Researcher: The target is a sulfurtransferase TusA family protein from Nitrospirota: MGNDMKVDKTLDIKGLSAQRLKEVTQEILNMMAKGQILRVIADNAETDMAISMVCEHLGCRLLSMEQDGGVVCLTIMK

The starting binder is a nanobody, numbered sequentially along its chain: EVQLVESGGGLVQAGGSLRLSCAASGFTVSSNNMYWYRQAPGKEREWVAAIRSDGDIKYADSVKGRFTISRDNSKNTVYLQMNSLKPEDTAVYYCNVLVRRDDRPYERYWGQGTQVTVSS

Here is the predicted structure of the unmutated complex.
Amino acid sequence: MGNDMKVDKTLDIKGLSAQRLKEVTQEILNMMAKGQILRVIADNAETDMAISMVCEHLGCRLLSMEQDGGVVCLTIMK
Amino acid sequence: EVQLVESGGGLVQAGGSLRLSCAASGFTVSSNNMYWYRQAPGKEREWVAAIRSDGDIKYADSVKGRFTISRDNSKNTVYLQMNSLKPEDTAVYYCNVLVRRDDRPYERYWGQGTQVTVSS
């Protein structure tokens, strides 16, 4: 079983506001090719909701979420 | 079918209290991150509180110390206890969830909202 998903880009954006987190993530996703994988690491209390809003707006797929306390790691397919 | 139903809103004097409920069906509240948002007239919807599946709880700065989010897993319901209410808390309050079903990507669901009006 192959569990390794090729991650095309990683964004470590801890410390950002929810608005800046959305802006940065949207900017990066807009530059990515369809089917590419973005990994986002953030610590805002709204991270998963903010990222889900970006994904819905752009038509991207939020594939997975891992969380440990205040840190969230999300995997998005363009 | 995922459904969220808010209740408990109403008119209250400044300094008063209300408890909002969000009854959920189609998913288990304890297994998902649950959120409260609010939207005042003419403003964008803003985050208020979160309770994560791992038990982590967070609040917006504007409500810390006054609002308490909680859940009752036996009733599949999330609550927002609102104390020391101010006119600035006047808004429609929404609960929402980000949930993954089967092999599908995560999807957001919102309730219909419940109106909270705080008079001075």

Where do they meet?

Modeller: The nanobody covers the target's helix around Asp48, Met49 and Ser52, the strand from Arg61 to Gln67, and the loop at Ala45. All structures and effects here come from prediction, with no experiment to confirm them.

Researcher: The first round pairs D54N and K58Y in CDR2. Asp54 hydrogen-bonds to the backbone of target Gly69, and Lys58 rests against target Ala45.

Modeller: Computed binding goes up, and this becomes the reference. Asn54 only grazes Gly69, while Tyr58 keeps the Ala45 contact. A ring may cover that methyl group well, but neither mutation can take sole credit.

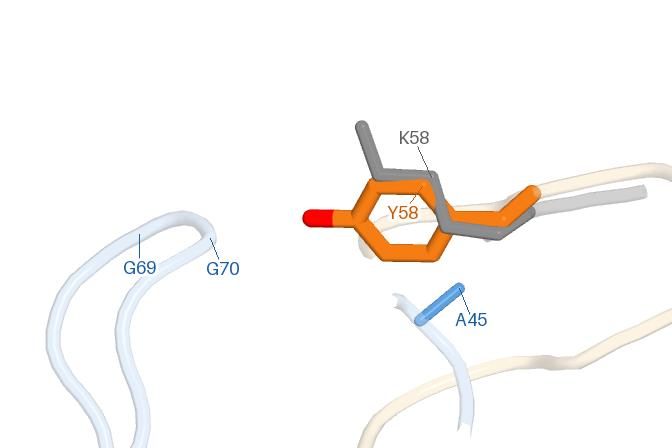
K58Y near target Ala45, Gly69 and Gly70, with the old side chain gray, the new one orange and the target blue. The close-ups each come from a single predicted structure, whose polar contacts are dashed; the text goes by what most predictions agree on, which may be fewer bonds.

Researcher: What about R108I in CDR3? Arg108 touches target Met49 and Met53, hydrogen-bonds to Ser52 and forms a salt bridge with Glu56.

Modeller: That brings a predicted gain and is carried forward. Ile108 lies against all four residues without the polar bonds. This methionine-rich patch apparently values compact hydrophobic bulk over charge pairing.

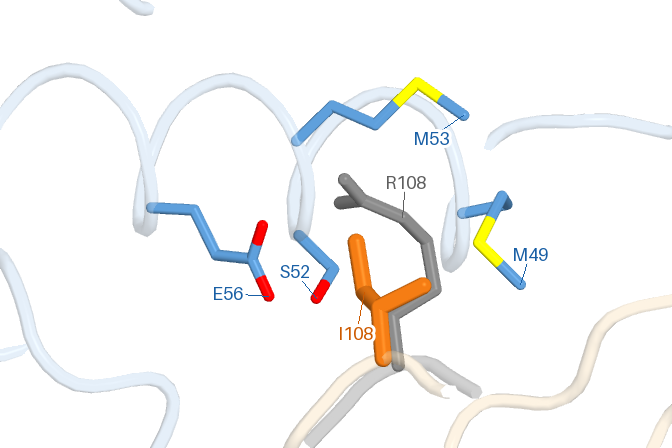
R108I with target Met49, Ser52, Met53 and Glu56.

Researcher: And N33S in CDR1, where the asparagine hydrogen-bonds to target Asp48 and Gln67?

Modeller: Computed binding falls sharply, so Asn33 stays. Serine seems too short to bridge the two partners and hardly reaches either. Binder Arg52 gains a salt bridge with Asp48, but binder Tyr37 loses its hydrogen bond to target Glu46.

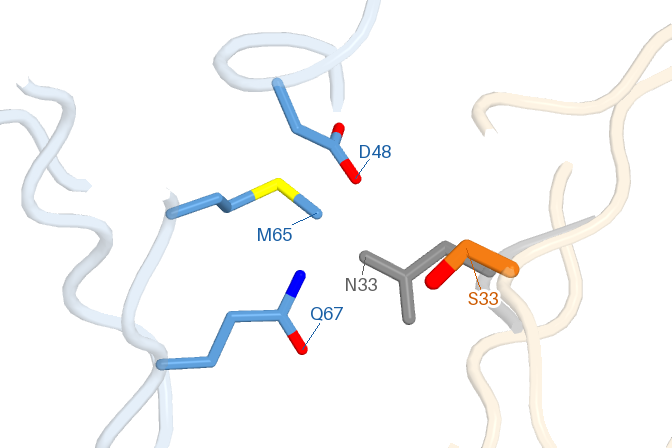
N33S with target Asp48, Met65 and Gln67.

Researcher: Y35L is also in CDR1. Tyr35 hydrogen-bonds to target Asp48 and presses against it and Met49.

Modeller: The predicted loss is large, and no reliable complex emerges. Leucine is hydrophobic, but it probably cannot replace a ring that also offers a hydroxyl to the carboxylate.

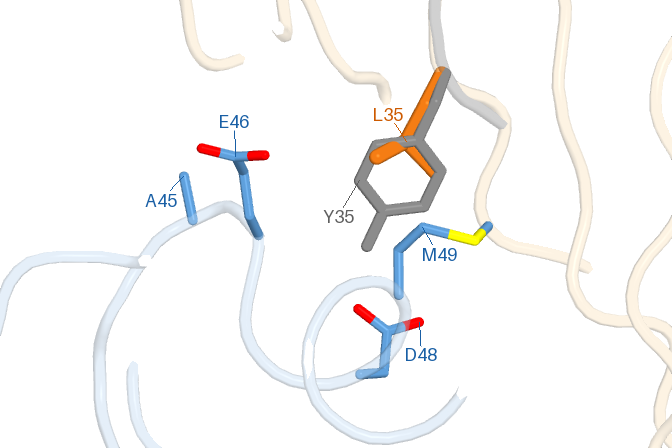
Y35L overlaid on the reference pose, with target Ala45, Glu46, Asp48 and Met49.

Researcher: How does L98R fare? This CDR3 leucine sits against target Asp48, Ser52 and Leu62.

Modeller: Computed binding drops steeply, and the nanobody's placement becomes uncertain. Although Asp48 offers an opposite charge, the space between helix and strand may be too tight for arginine.

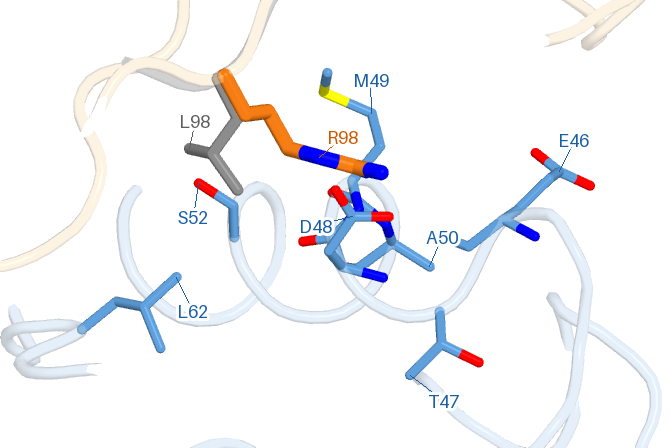
L98R overlaid on the reference pose, with target residues including Asp48, Met49, Ser52 and Leu62.

Researcher: P105Y replaces a CDR3 proline that leans on target Arg61. What follows?

Modeller: A predicted gain, so Tyr105 joins the reference. It keeps that contact and adds a hydrogen bond to Arg61, plausibly because tyrosine offers both a flat face and a polar tip. Binder Leu98 also trades target Leu62 for Met49.

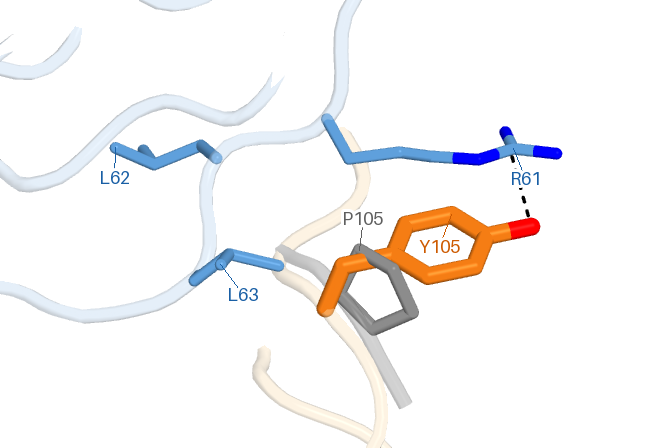
P105Y with target Arg61, Leu62 and Leu63.

Researcher: Y58N returns to CDR2, where the tyrosine covers target Ala45.

Modeller: Computed binding goes far down. Asn58 makes no lasting contact, binder Trp47 slips from target Ala45 to Met49, and binder Tyr37 loses its bond to target Glu46. Lysine and tyrosine both touch Ala45, so reach and nonpolar surface probably matter.

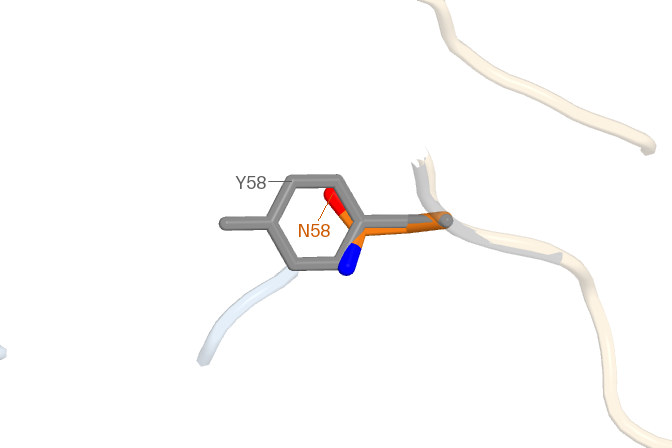
Y58N with the reference binder overlaid on the new pose and no target residue near enough to draw.

Researcher: And I108T? The isoleucine now contacts target Met49, Ser52 and Met53.

Modeller: It gives a large predicted loss. Threonine keeps Met49 and hydrogen-bonds to Ser52 and Glu56, but gives up Met53. As with arginine, polar bonds here seem worth less than isoleucine's hydrophobic cover.

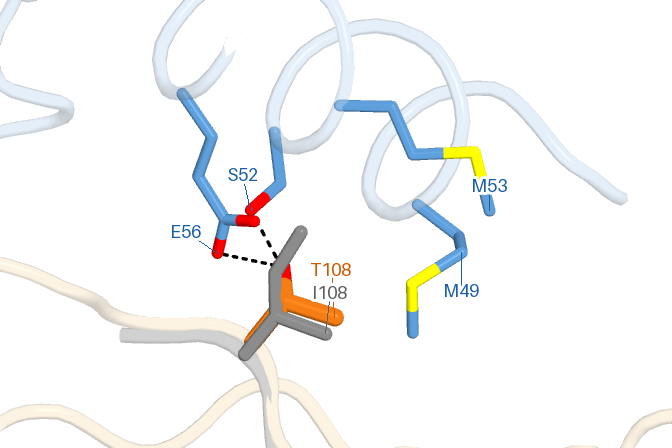
I108T with target Met49, Ser52, Met53 and Glu56.

Researcher: R52Q in CDR2 comes with V97L in CDR3. Arg52 hydrogen-bonds to the backbone of target Asn44, while Val97 just brushes target Met49.

Modeller: Together they send computed binding well down. Gln52 only skims target Ala45 and Gln67, Leu97 remains peripheral, and binder Tyr35 stops packing against target Asp48. Losing arginine's reach could be responsible, but the mutations are not separated.

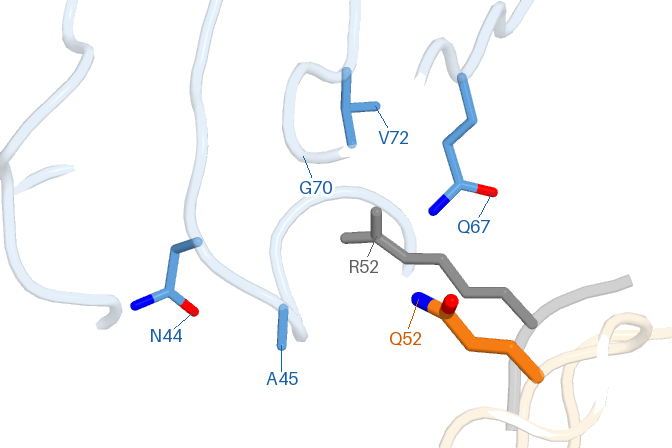
R52Q with target Asn44, Ala45, Gln67, Gly70 and Val72.

Researcher: What about Y106E in CDR3? Tyr106 makes a backbone-to-backbone hydrogen bond with target Leu62 and lies along the strand from there to Met65.

Modeller: The predicted loss is heavy, with no dependable binding arrangement. Glutamate puts a charge where a broad ring covers a largely nonpolar stretch, which is likely a poor match.

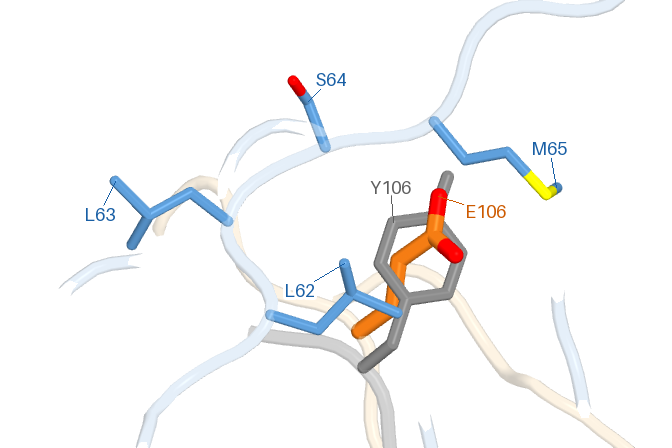
Y106E with target Leu62, Leu63, Ser64 and Met65.

Researcher: R100N and R104S both change CDR3. Arg100 hydrogen-bonds to the backbone of target Leu63, which Arg104 scarcely touches.

Modeller: Computed binding goes down substantially. Both replacements merely graze Leu63, and binder Tyr37 loses its bond to target Glu46. The missing backbone bond is a plausible cause, though the pair also removes two positive charges and either mutation could contribute.

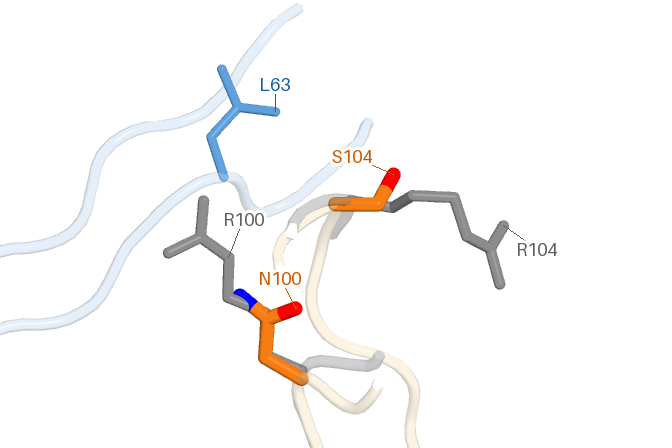
R100N and R104S with target Leu63.

Researcher: Then D56N in CDR2 with L98Y. Binder Asp56 has no stable contact, while Leu98 nestles against target Asp48, Met49 and Ser52.

Modeller: A large predicted loss results, and the complex cannot be placed with confidence. Tyrosine may crowd this spot, as arginine may, but D56N cannot be ruled out.

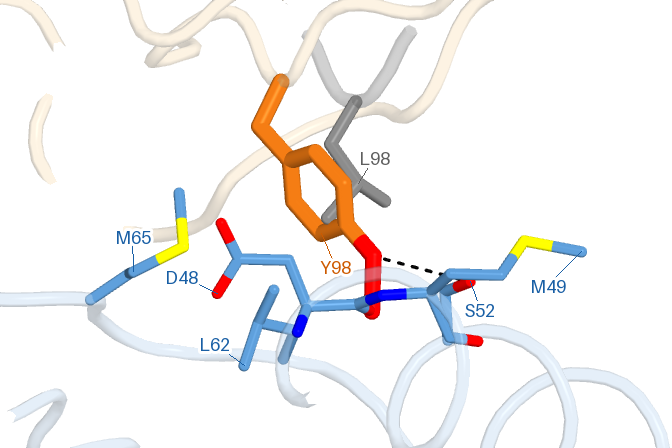
L98Y with target Asp48, Met49, Ser52, Leu62 and Met65.

Researcher: How about Y106V, again replacing the ring along target Leu62 to Met65?

Modeller: Computed binding plunges, and no trustworthy pose appears. Being nonpolar is apparently not enough, since valine is probably too small to span that stretch.

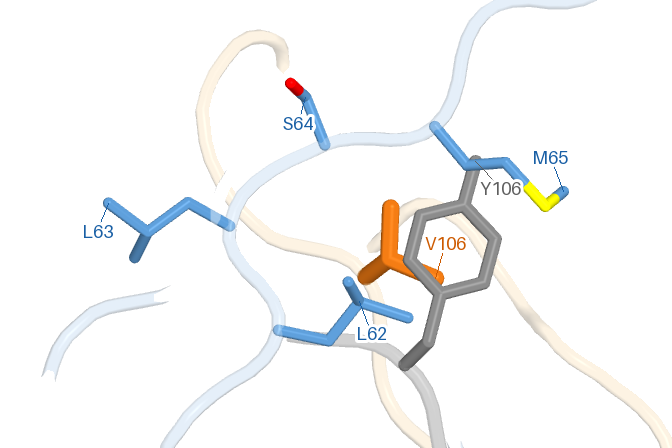
Y106V with target Leu62, Leu63, Ser64 and Met65.

Researcher: And Y106F, at the same strand contact?

Modeller: This too is a large predicted loss. Phe106 keeps the backbone bond and all four neighbours, so its own contacts don't explain the result. Elsewhere, binder Arg100 loses its bond to target Leu63, and binder Leu98 shifts from target Met49 to Met65. The hydroxyl may help organize the loop.

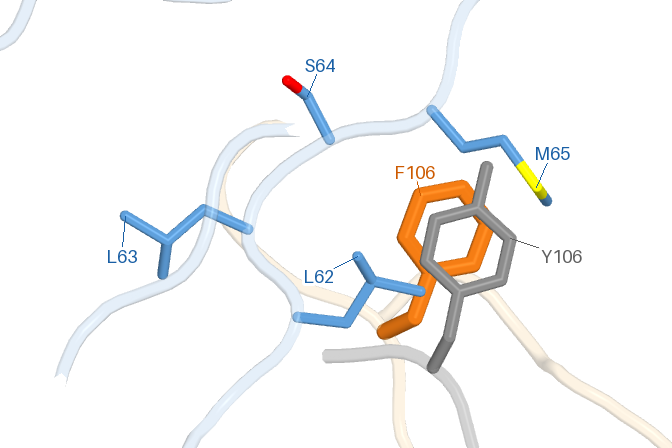
Y106F with target Leu62, Leu63, Ser64 and Met65.

Researcher: Y35V replaces the tyrosine that bonds to target Asp48 and touches Met49. What happens?

Modeller: Computed binding declines severely, leaving the pose in doubt. Like leucine, valine lacks both ring and hydroxyl, and likely leaves Asp48 short of a partner.

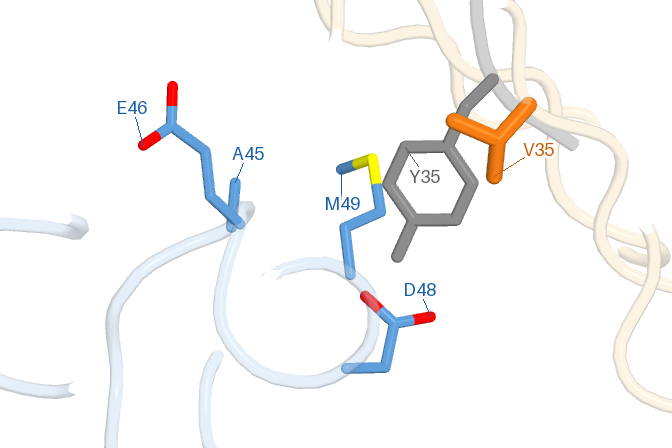
Y35V with target Ala45, Glu46, Asp48 and Met49.

Researcher: What of Y35P, at that same contact with target Asp48 and Met49?

Modeller: The predicted loss is again large. Proline touches Met49 but not Asp48, and binder Tyr37 no longer bonds to target Glu46. All three replacements remove the hydrogen-bonding group, suggesting that nonpolar contact alone is insufficient.

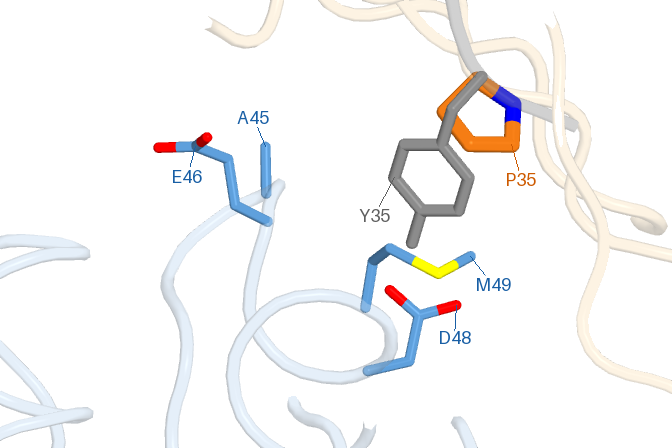
Y35P with target Ala45, Glu46, Asp48 and Met49.

Researcher: Which design comes out best overall?

Modeller: The reference carrying D54N, K58Y, P105Y and R108I. Its interface is confidently modelled, and its computed binding is far above the start's. Its sequence is: EVQLVESGGGLVQAGGSLRLSCAASGFTVSSNNMYWYRQAPGKEREWVAAIRSNGDIYYADSVKGRFTISRDNSKNTVYLQMNSLKPEDTAVYYCNVLVRRDDRYYEIYWGQGTQVTVSS

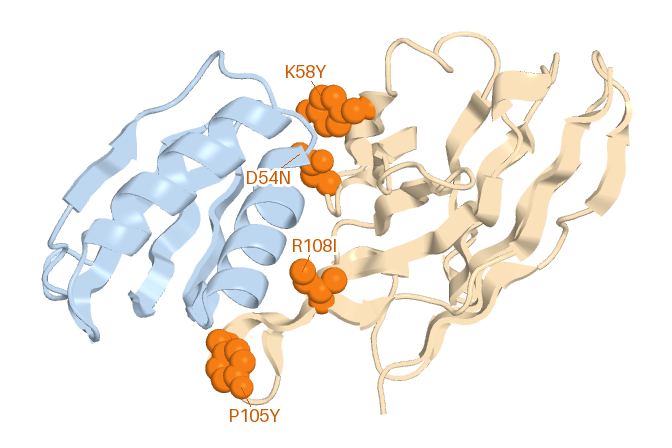
The final complex, with the target pale blue, the binder pale orange and the changed side chains as orange spheres.

Researcher: So what does this target want from a binder?

Modeller: At the helix, the predictions favor hydrogen-bonding partners for target Asp48, supplied by binder Tyr35 and by Asn33, which also reaches target Gln67. Beside them they favor aliphatic packing, with binder Leu98 against target Met49 and Ser52, and Ile108 extending to target Met53.

At the edges they favor tyrosines, with binder Tyr105 on target Arg61, Tyr106 along Leu62 to Met65, and Tyr58 over Ala45. Binder Arg52 and Arg100 reach the target's backbone and look worth keeping, though each changes only as part of a pair.

The predictions disfavor shortening binder residues 33, 35 or 58, putting long or bulky side chains at 98, and making 108 polar. At 106, even swapping tyrosine for phenylalanine is predicted to be costly.